# Editing a minibinder against a nuclear transport factor 2 family protein

The surface covered by the binder was made up of the start of a helix, a strand running into a turn, and a loop bearing valine, alanine and lysine. It belonged to a nuclear transport factor 2 family protein from Actinomycetes, and it offered a mixture of backbone groups, small hydrophobic patches and positive charges. All structures and binding effects described here, however plausible, were computed rather than measured.

Target sequence: MRITVPDDCGNSPRNLLVSQLSVDWAAGNLDDVRAWLADDVRWEVLGDPGRDVEGALSLPRDVQEVEVYTAINHGKAASCNGCLVTPTEQIDFCHVFRFSGVAKTARIVHIRTYLVRS

Starting binder, 72 residues: NYNELSEEEIEEGIELLKFLIEEAIEGGMSQRLADILEYIGARLVNSSGDNPEVDRLAEQVDALVSEYEAQQ

This is the structural model for those sequences.
Amino acid sequence: MRITVPDDCGNSPRNLLVSQLSVDWAAGNLDDVRAWLADDVRWEVLGDPGRDVEGALSLPRDVQEVEVYTAINHGKAASCNGCLVTPTEQIDFCHVFRFSGVAKTARIVHIRTYLVRS
Amino acid sequence: NYNELSEEEIEEGIELLKFLIEEAIEGGMSQRLADILEYIGARLVNSSGDNPEVDRLAEQVDALVSEYEAQQ
């Protein structure tokens, strides 16, 4: 899988974290993503109300390329967007994360994921 | 990140955060103070790299804010 990330991630731990989580999600490194999820995490995939957390974790398949465009944070919230390339489609994604706190050790309590297929 | 803090700004932020934490403990928490504590804490964590004092203060912020939210 080819990985492209912006040069300007700097020393922001949360921006680096949500960028890496998006890459791990795309790569199917599900244990690395799951390690950051609170036990009672809510993961909402827009337009897919029946999908549970494990289904959201395993949603990417056969990803050949992931590109991260932007990672930002404010308070307990963070967001990462980018795209996935599979043999059959390109999927633009945006994850909006809410953490339990502002410390580096805080876990994710809520994710809302927006997908656009083309 | 949309901006970076200098070493001097990090030190000033640490002193401000300590002051506001003391205000929360002595005078009580409000939603406005909780929001300010989270903002400053997040800025310091995201700008300071590996800074144990910032990490400790951020955990203290999280504990104080979590306690306040549990009471609402």

The binder's second helix placed Glu38 against target Lys76 and Val102, Tyr39 against His74, Ala42 against Gly75 and Val102, and Val45 against Lys104, while Asn46 reached the start of the target helix. In the following loop, the backbone of binder Gly49 hydrogen-bonded to target Lys104. From the third helix, Ala58 and Asp62 met the target loop around Ala103, and Asp55 and Glu69 formed salt bridges with target Lys104 and Lys76, respectively.

A script chose the edits. Each variant was made from, and compared with, the best design so far, called the working design.

## N46F

With N46F, the target was predicted to be held more weakly. Binder Asn46 had hydrogen-bonded to target Ser12, Asn73 and the backbone of Arg14, while resting against Ser12 and Pro13. The variant could not be placed reliably on the target, so its contacts were unknown. A phenyl ring cannot replace those hydrogen bonds and probably suited this polar site poorly. The starting sequence remained the working design.

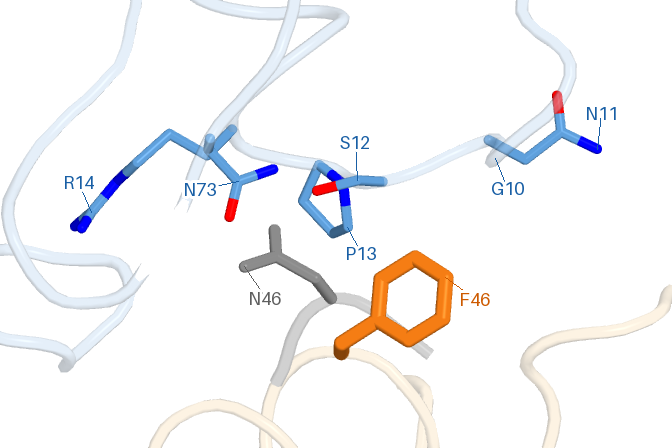
N46F is shown near target Ser12, Pro13, Arg14 and Asn73, with the old side chain in gray, the new one in orange and target residues in blue. The close-ups each come from a single predicted structure, whose polar contacts are dashed; the discussion ignores those that don't recur across predictions.

## N3P+N46Q

Introducing N3P+N46Q raised the binder's predicted affinity. Gln46 kept the hydrogen bonds to target Ser12 and the Arg14 backbone, gave up the one to Asn73, and now lay against Arg14 and Asn73. Its longer side chain may have fitted better while preserving the amide that phenylalanine lacked.

Position 3, in the binder's N-terminal loop, made no lasting target contact before or after, although proline could have stiffened that loop. Neither edit could be credited alone, and both entered the working design.

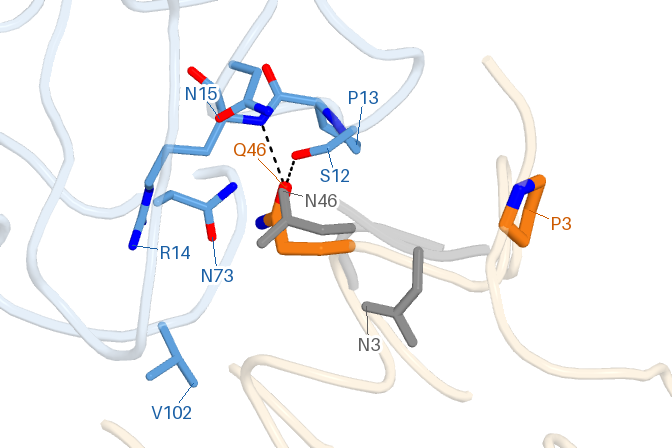
The N3P+N46Q variant is shown with target Ser12, Pro13, Arg14 and Asn73.

## E38Y

The E38Y variant was expected to bind more weakly than the working design. Tyrosine still rested against target Lys76 and Val102, but the salt bridge from binder Glu38 to Lys76 was gone. This suggested that negative charge was worth more here than a larger surface. Glu38 was retained.

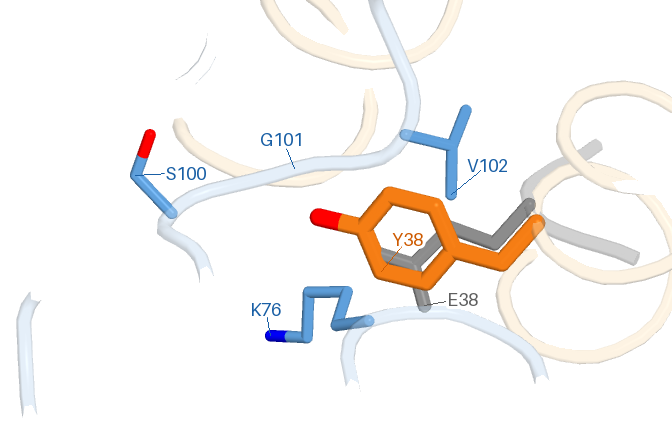
E38Y is shown beside target Lys76 and Val102.

## Y2Q

When the binder carried Y2Q, its computed affinity held roughly steady. Tyr2, in the N-terminal loop, had no persistent target contact at this stage, and glutamine only grazed target Asn73 and His74. Little appeared to be gained or lost, and the working design kept Tyr2.

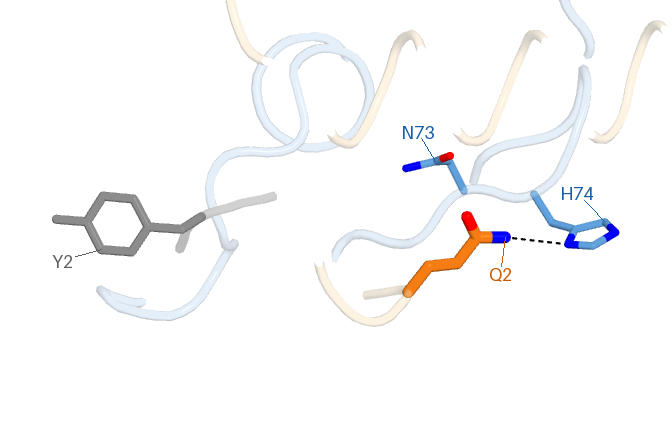
Y2Q is shown near target Asn73 and His74, with the old binder laid onto the new pose.

## D62V

With D62V, the modelled hold on the target became far weaker. Asp62, in the binder's third helix, had fitted against target Gly101 and Val102 and hydrogen-bonded to the backbone of Val102 and Ala103. A carboxylate can accept bonds from successive backbone NH groups, whereas a valine side chain accepts none. No dependable bound arrangement emerged, plausibly because an anchor had been removed. The edit was dropped.

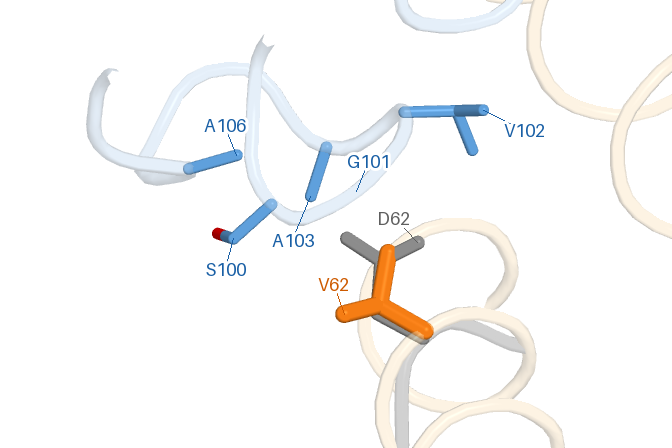
D62V is shown beside target Gly101, Val102 and Ala103, with the variant laid onto the earlier design's pose.

## D62T

Introducing D62T greatly lowered the predicted affinity, and again the binder's placement was uncertain. Threonine has a hydroxyl group, but like valine it is uncharged and branches close to the backbone. Together, the two variants suggested that the target loop called for the charge and geometry of aspartate, and that polarity alone was insufficient. Asp62 stayed.

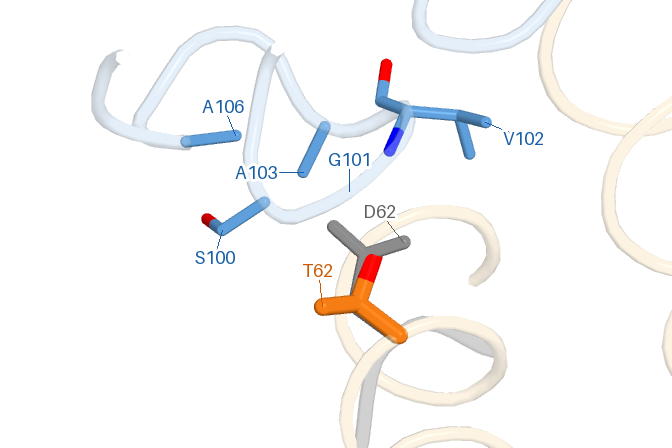
D62T is shown with target Gly101, Val102 and Ala103, the variant superimposed on the earlier design's pose.

## G41A

The G41A variant was expected to bind more tightly than the working design. Both glycine and alanine at this second-helix position only brushed target Val102. Elsewhere, binder Glu38 stopped packing against target Lys76 and Val102, and binder Glu69 lost its salt bridge to Lys76, so the contacts did not explain the gain. Alanine favors a helix more than glycine does and may have steadied this one. G41A was carried forward.

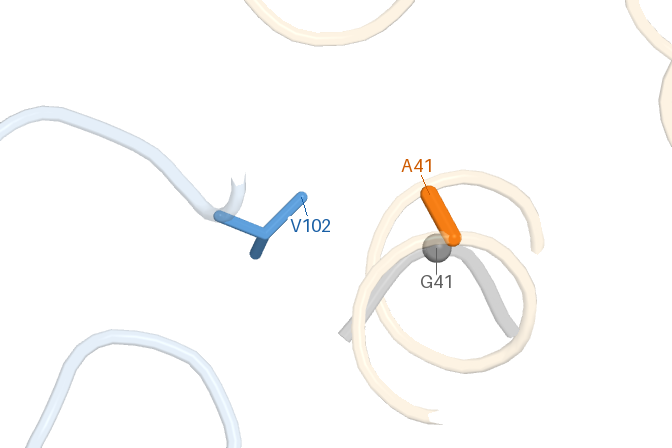
G41A is shown next to target Val102.

## A42H

When the binder carried A42H, its computed affinity fell. Ala42 had rested on target Val102. Histidine kept that contact, reached His74 and Gly75, and hydrogen-bonded to Asn73 and the Gly75 backbone, while binder Tyr2 gained a bond to target His74.

However, binder Asn1, which by now lay along the target strand, lost its packing against Ile72 and its hydrogen bonds to the Asn73 backbone. The larger ring may have won its contacts at the expense of more useful ones. Ala42 was kept.

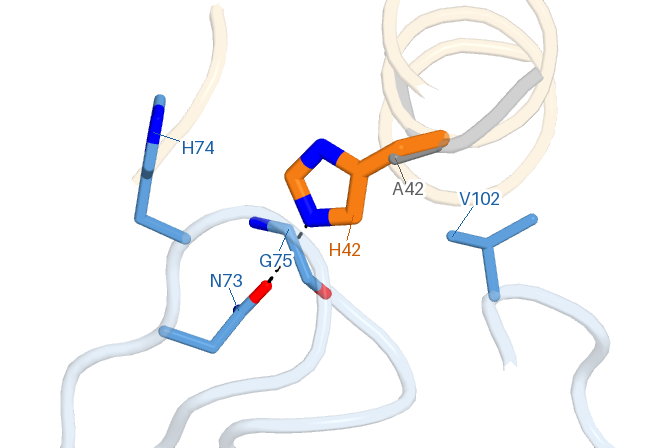
A42H is shown among target Asn73, His74, Gly75 and Val102.

## G27N

With G27N, the target was predicted to be held more tightly. Position 27, in the binder's first helix, had no stable target contact with either residue, but the salt bridge between binder Glu69 and target Lys76 returned. Any benefit was presumably indirect, perhaps through a small adjustment among the helices. G27N joined the working design.

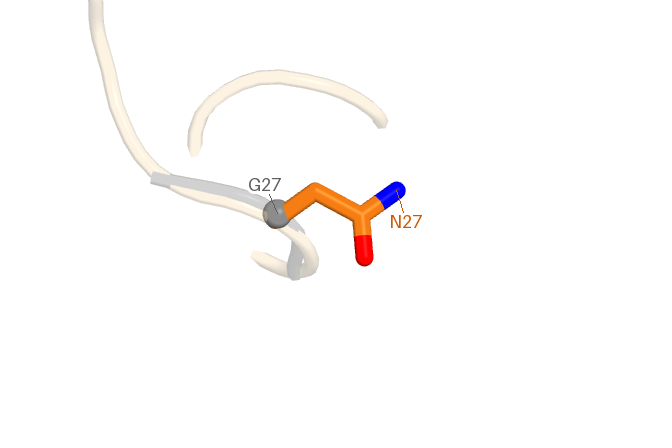
G27N is shown with no target residue close enough to be drawn.

## A42H on the Asn27 background

Introducing A42H into the updated working design sharply lowered its predicted affinity. His42 made the same contacts as before, binder Tyr2 again bonded to target His74, and binder Glu38 regained contact with target Val102. In exchange, Tyr2 lost its bond to the target Gly75 backbone, and binder Tyr39 and Gln46 no longer lay against target His74 and Asn73, respectively. Although the losses differed, histidine again seemed to unsettle the surrounding interface. The edit was not adopted.

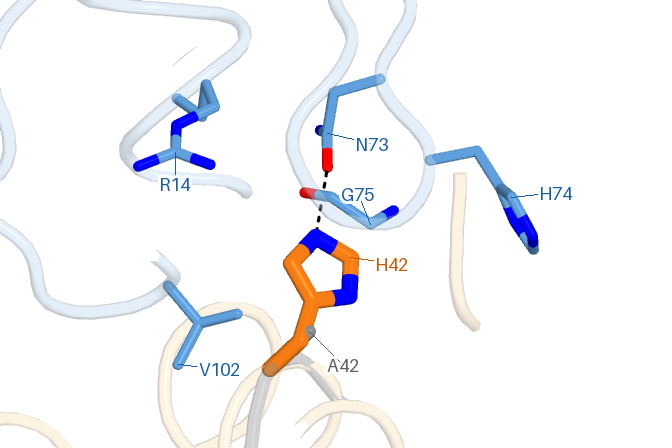
A42H is shown with target Arg14, Asn73, His74, Gly75 and Val102.

## N1S

The N1S variant was expected to bind far more weakly than the working design. Binder Asn1 had hydrogen-bonded to target Asn15, leaned on Ile72, and engaged the Asn73 backbone through both its own backbone and its side chain. Serine maintained none of these contacts, and neighboring Tyr2 came away from target His74. The shorter side chain probably could not pin the terminus against the strand. Asn1 was retained.

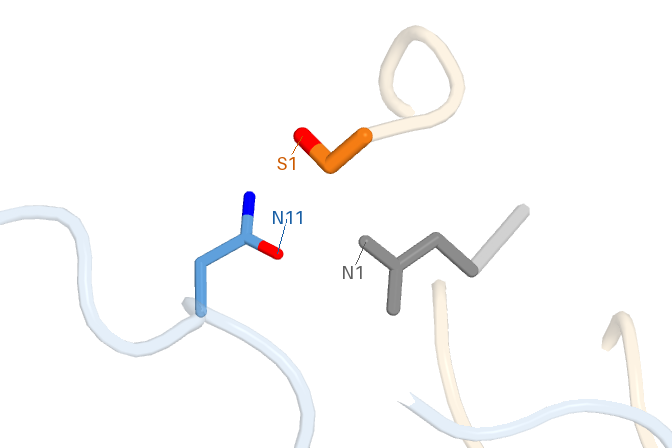
N1S is shown near target Asn11, with the old binder laid onto the new pose.

## E4K+A42H

When the binder carried E4K+A42H, its modelled affinity fell. Position 4, in the N-terminal loop, formed no lasting target contact with either charge. His42 again reached target Asn73, His74 and Gly75, while binder Tyr2 gained a bond to the Asn73 backbone and binder Gln46 met target Pro13. Binder Asn1, however, lost its grip on target Ile72 and Asn73. This resembled the first A42H variant, although the pair alone could not show each edit's share. Neither was kept.

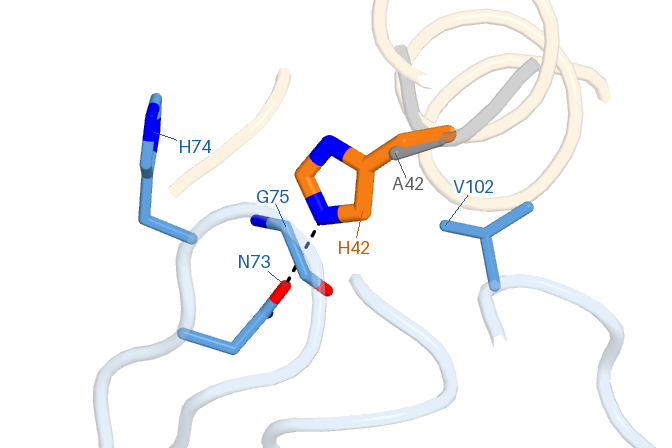
The A42H edit of this pair is shown beside target Asn73, His74, Gly75 and Val102.

## N1W

With N1W, the target was predicted to be held far more weakly. Tryptophan merely skimmed target Asp8 and reproduced none of the contacts with Asn15, Ile72 or Asn73. Binder Tyr2 also lost target His74 and Gly75, though binder Glu38 gained contact with target Val102. Since both a small polar residue and a large aromatic one fared badly, the length and amide group of asparagine probably mattered together. The working design was unchanged.

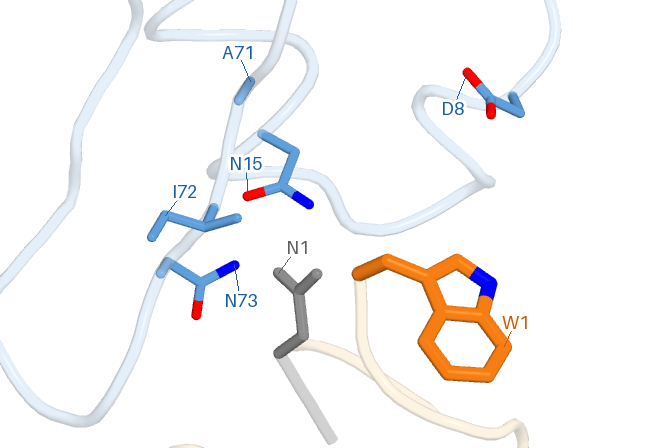
N1W is shown with target Asp8, Asn15, Ile72 and Asn73.

## V45Q

Introducing V45Q lowered the computed affinity. Val45, in the second helix, had sat against target Lys104. Glutamine preserved that contact, added one with Ala103 and hydrogen-bonded to the Lys104 backbone, but adjacent binder Gln46 lost its packing against target Asn73. The new bond may not have repaid that loss and the cost of confining a flexible polar side chain. Val45 stayed.

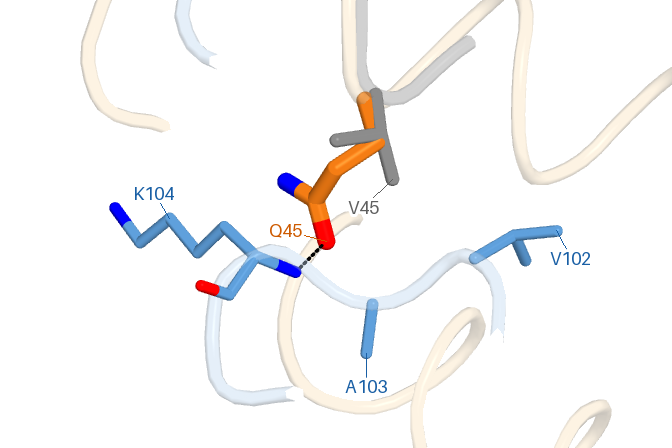
V45Q is shown beside target Val102, Ala103 and Lys104.

## G49E

The G49E variant was expected to bind more weakly than the working design. The backbone of binder Gly49 had hydrogen-bonded to target Lys104. Glutamate, despite its complementary charge, found no steady partner, and binder Asp55 stopped packing against that lysine. Glycine permits backbone angles that other residues resist, so the edit may have reshaped the loop. It was discarded.

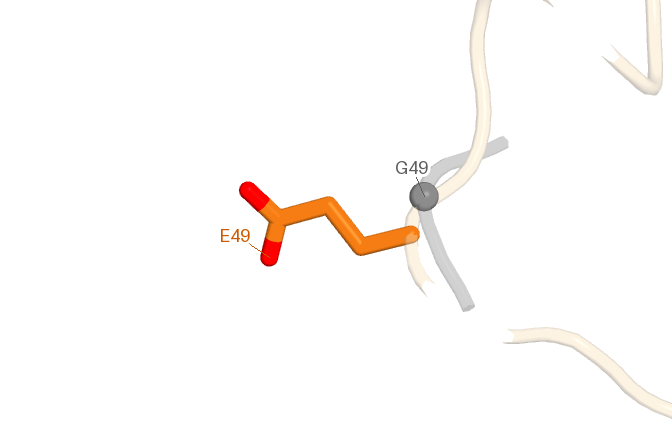
G49E is shown without target residues, none being near enough to draw.

## E4K

When the binder carried E4K alone, its predicted affinity fell. Neither residue at position 4 touched the target consistently, so the contacts offered no explanation. Reversing the charge might have disturbed the binder's N-terminal region or been unfavorable toward a target surface bearing arginine and lysine. Glu4 was retained.

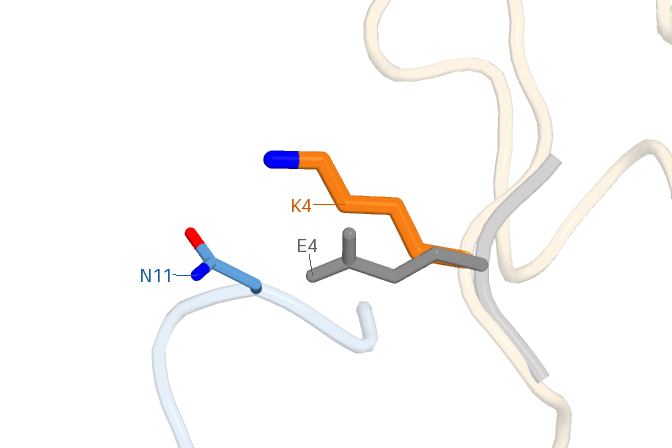
E4K is shown with target Asn11.

## The design with N3P+G27N+G41A+N46Q

The best design overall carried N3P+G27N+G41A+N46Q. It was predicted to bind far more tightly than the starting binder, and its interface was modelled with confidence.

Final sequence: NYPELSEEEIEEGIELLKFLIEEAIENGMSQRLADILEYIAARLVQSSGDNPEVDRLAEQVDALVSEYEAQQ

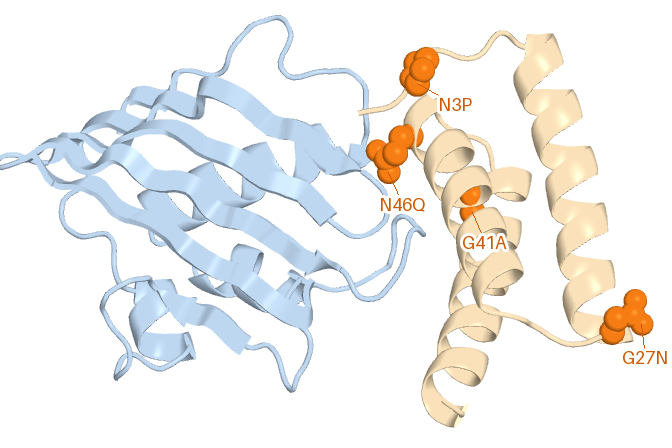
The whole final complex is shown with the target in pale blue, the binder in pale orange and the side chains that differ from the start as orange spheres.

## What the target wanted from a binder

The predictions favored polar side chains matched to the target's backbone: asparagine at binder position 1 for Asn73, an amide at 46 for Arg14 and nearby Ser12, and aspartate at 62 for Val102 and Ala103. Acidic partners surrounded the target's lysines, with binder Glu38 and Glu69 at Lys76, and Asp50 and Asp55 at Lys104. Binder Tyr2 and Tyr39 rested on target His74, and binder Glu59 bonded to target Thr105.

Against the target loop, the preferred design used compact nonpolar residues at 42, 45 and 58, with glycine at 49. Alanine at 41 and asparagine at 27 appeared to help indirectly. The predictions argued against replacing Asn1 or Asp62, placing the tested rings at 38, 42 or 46, or reversing the charge at 4. They also disfavored larger side chains that gained contacts of their own while neighboring residues lost theirs.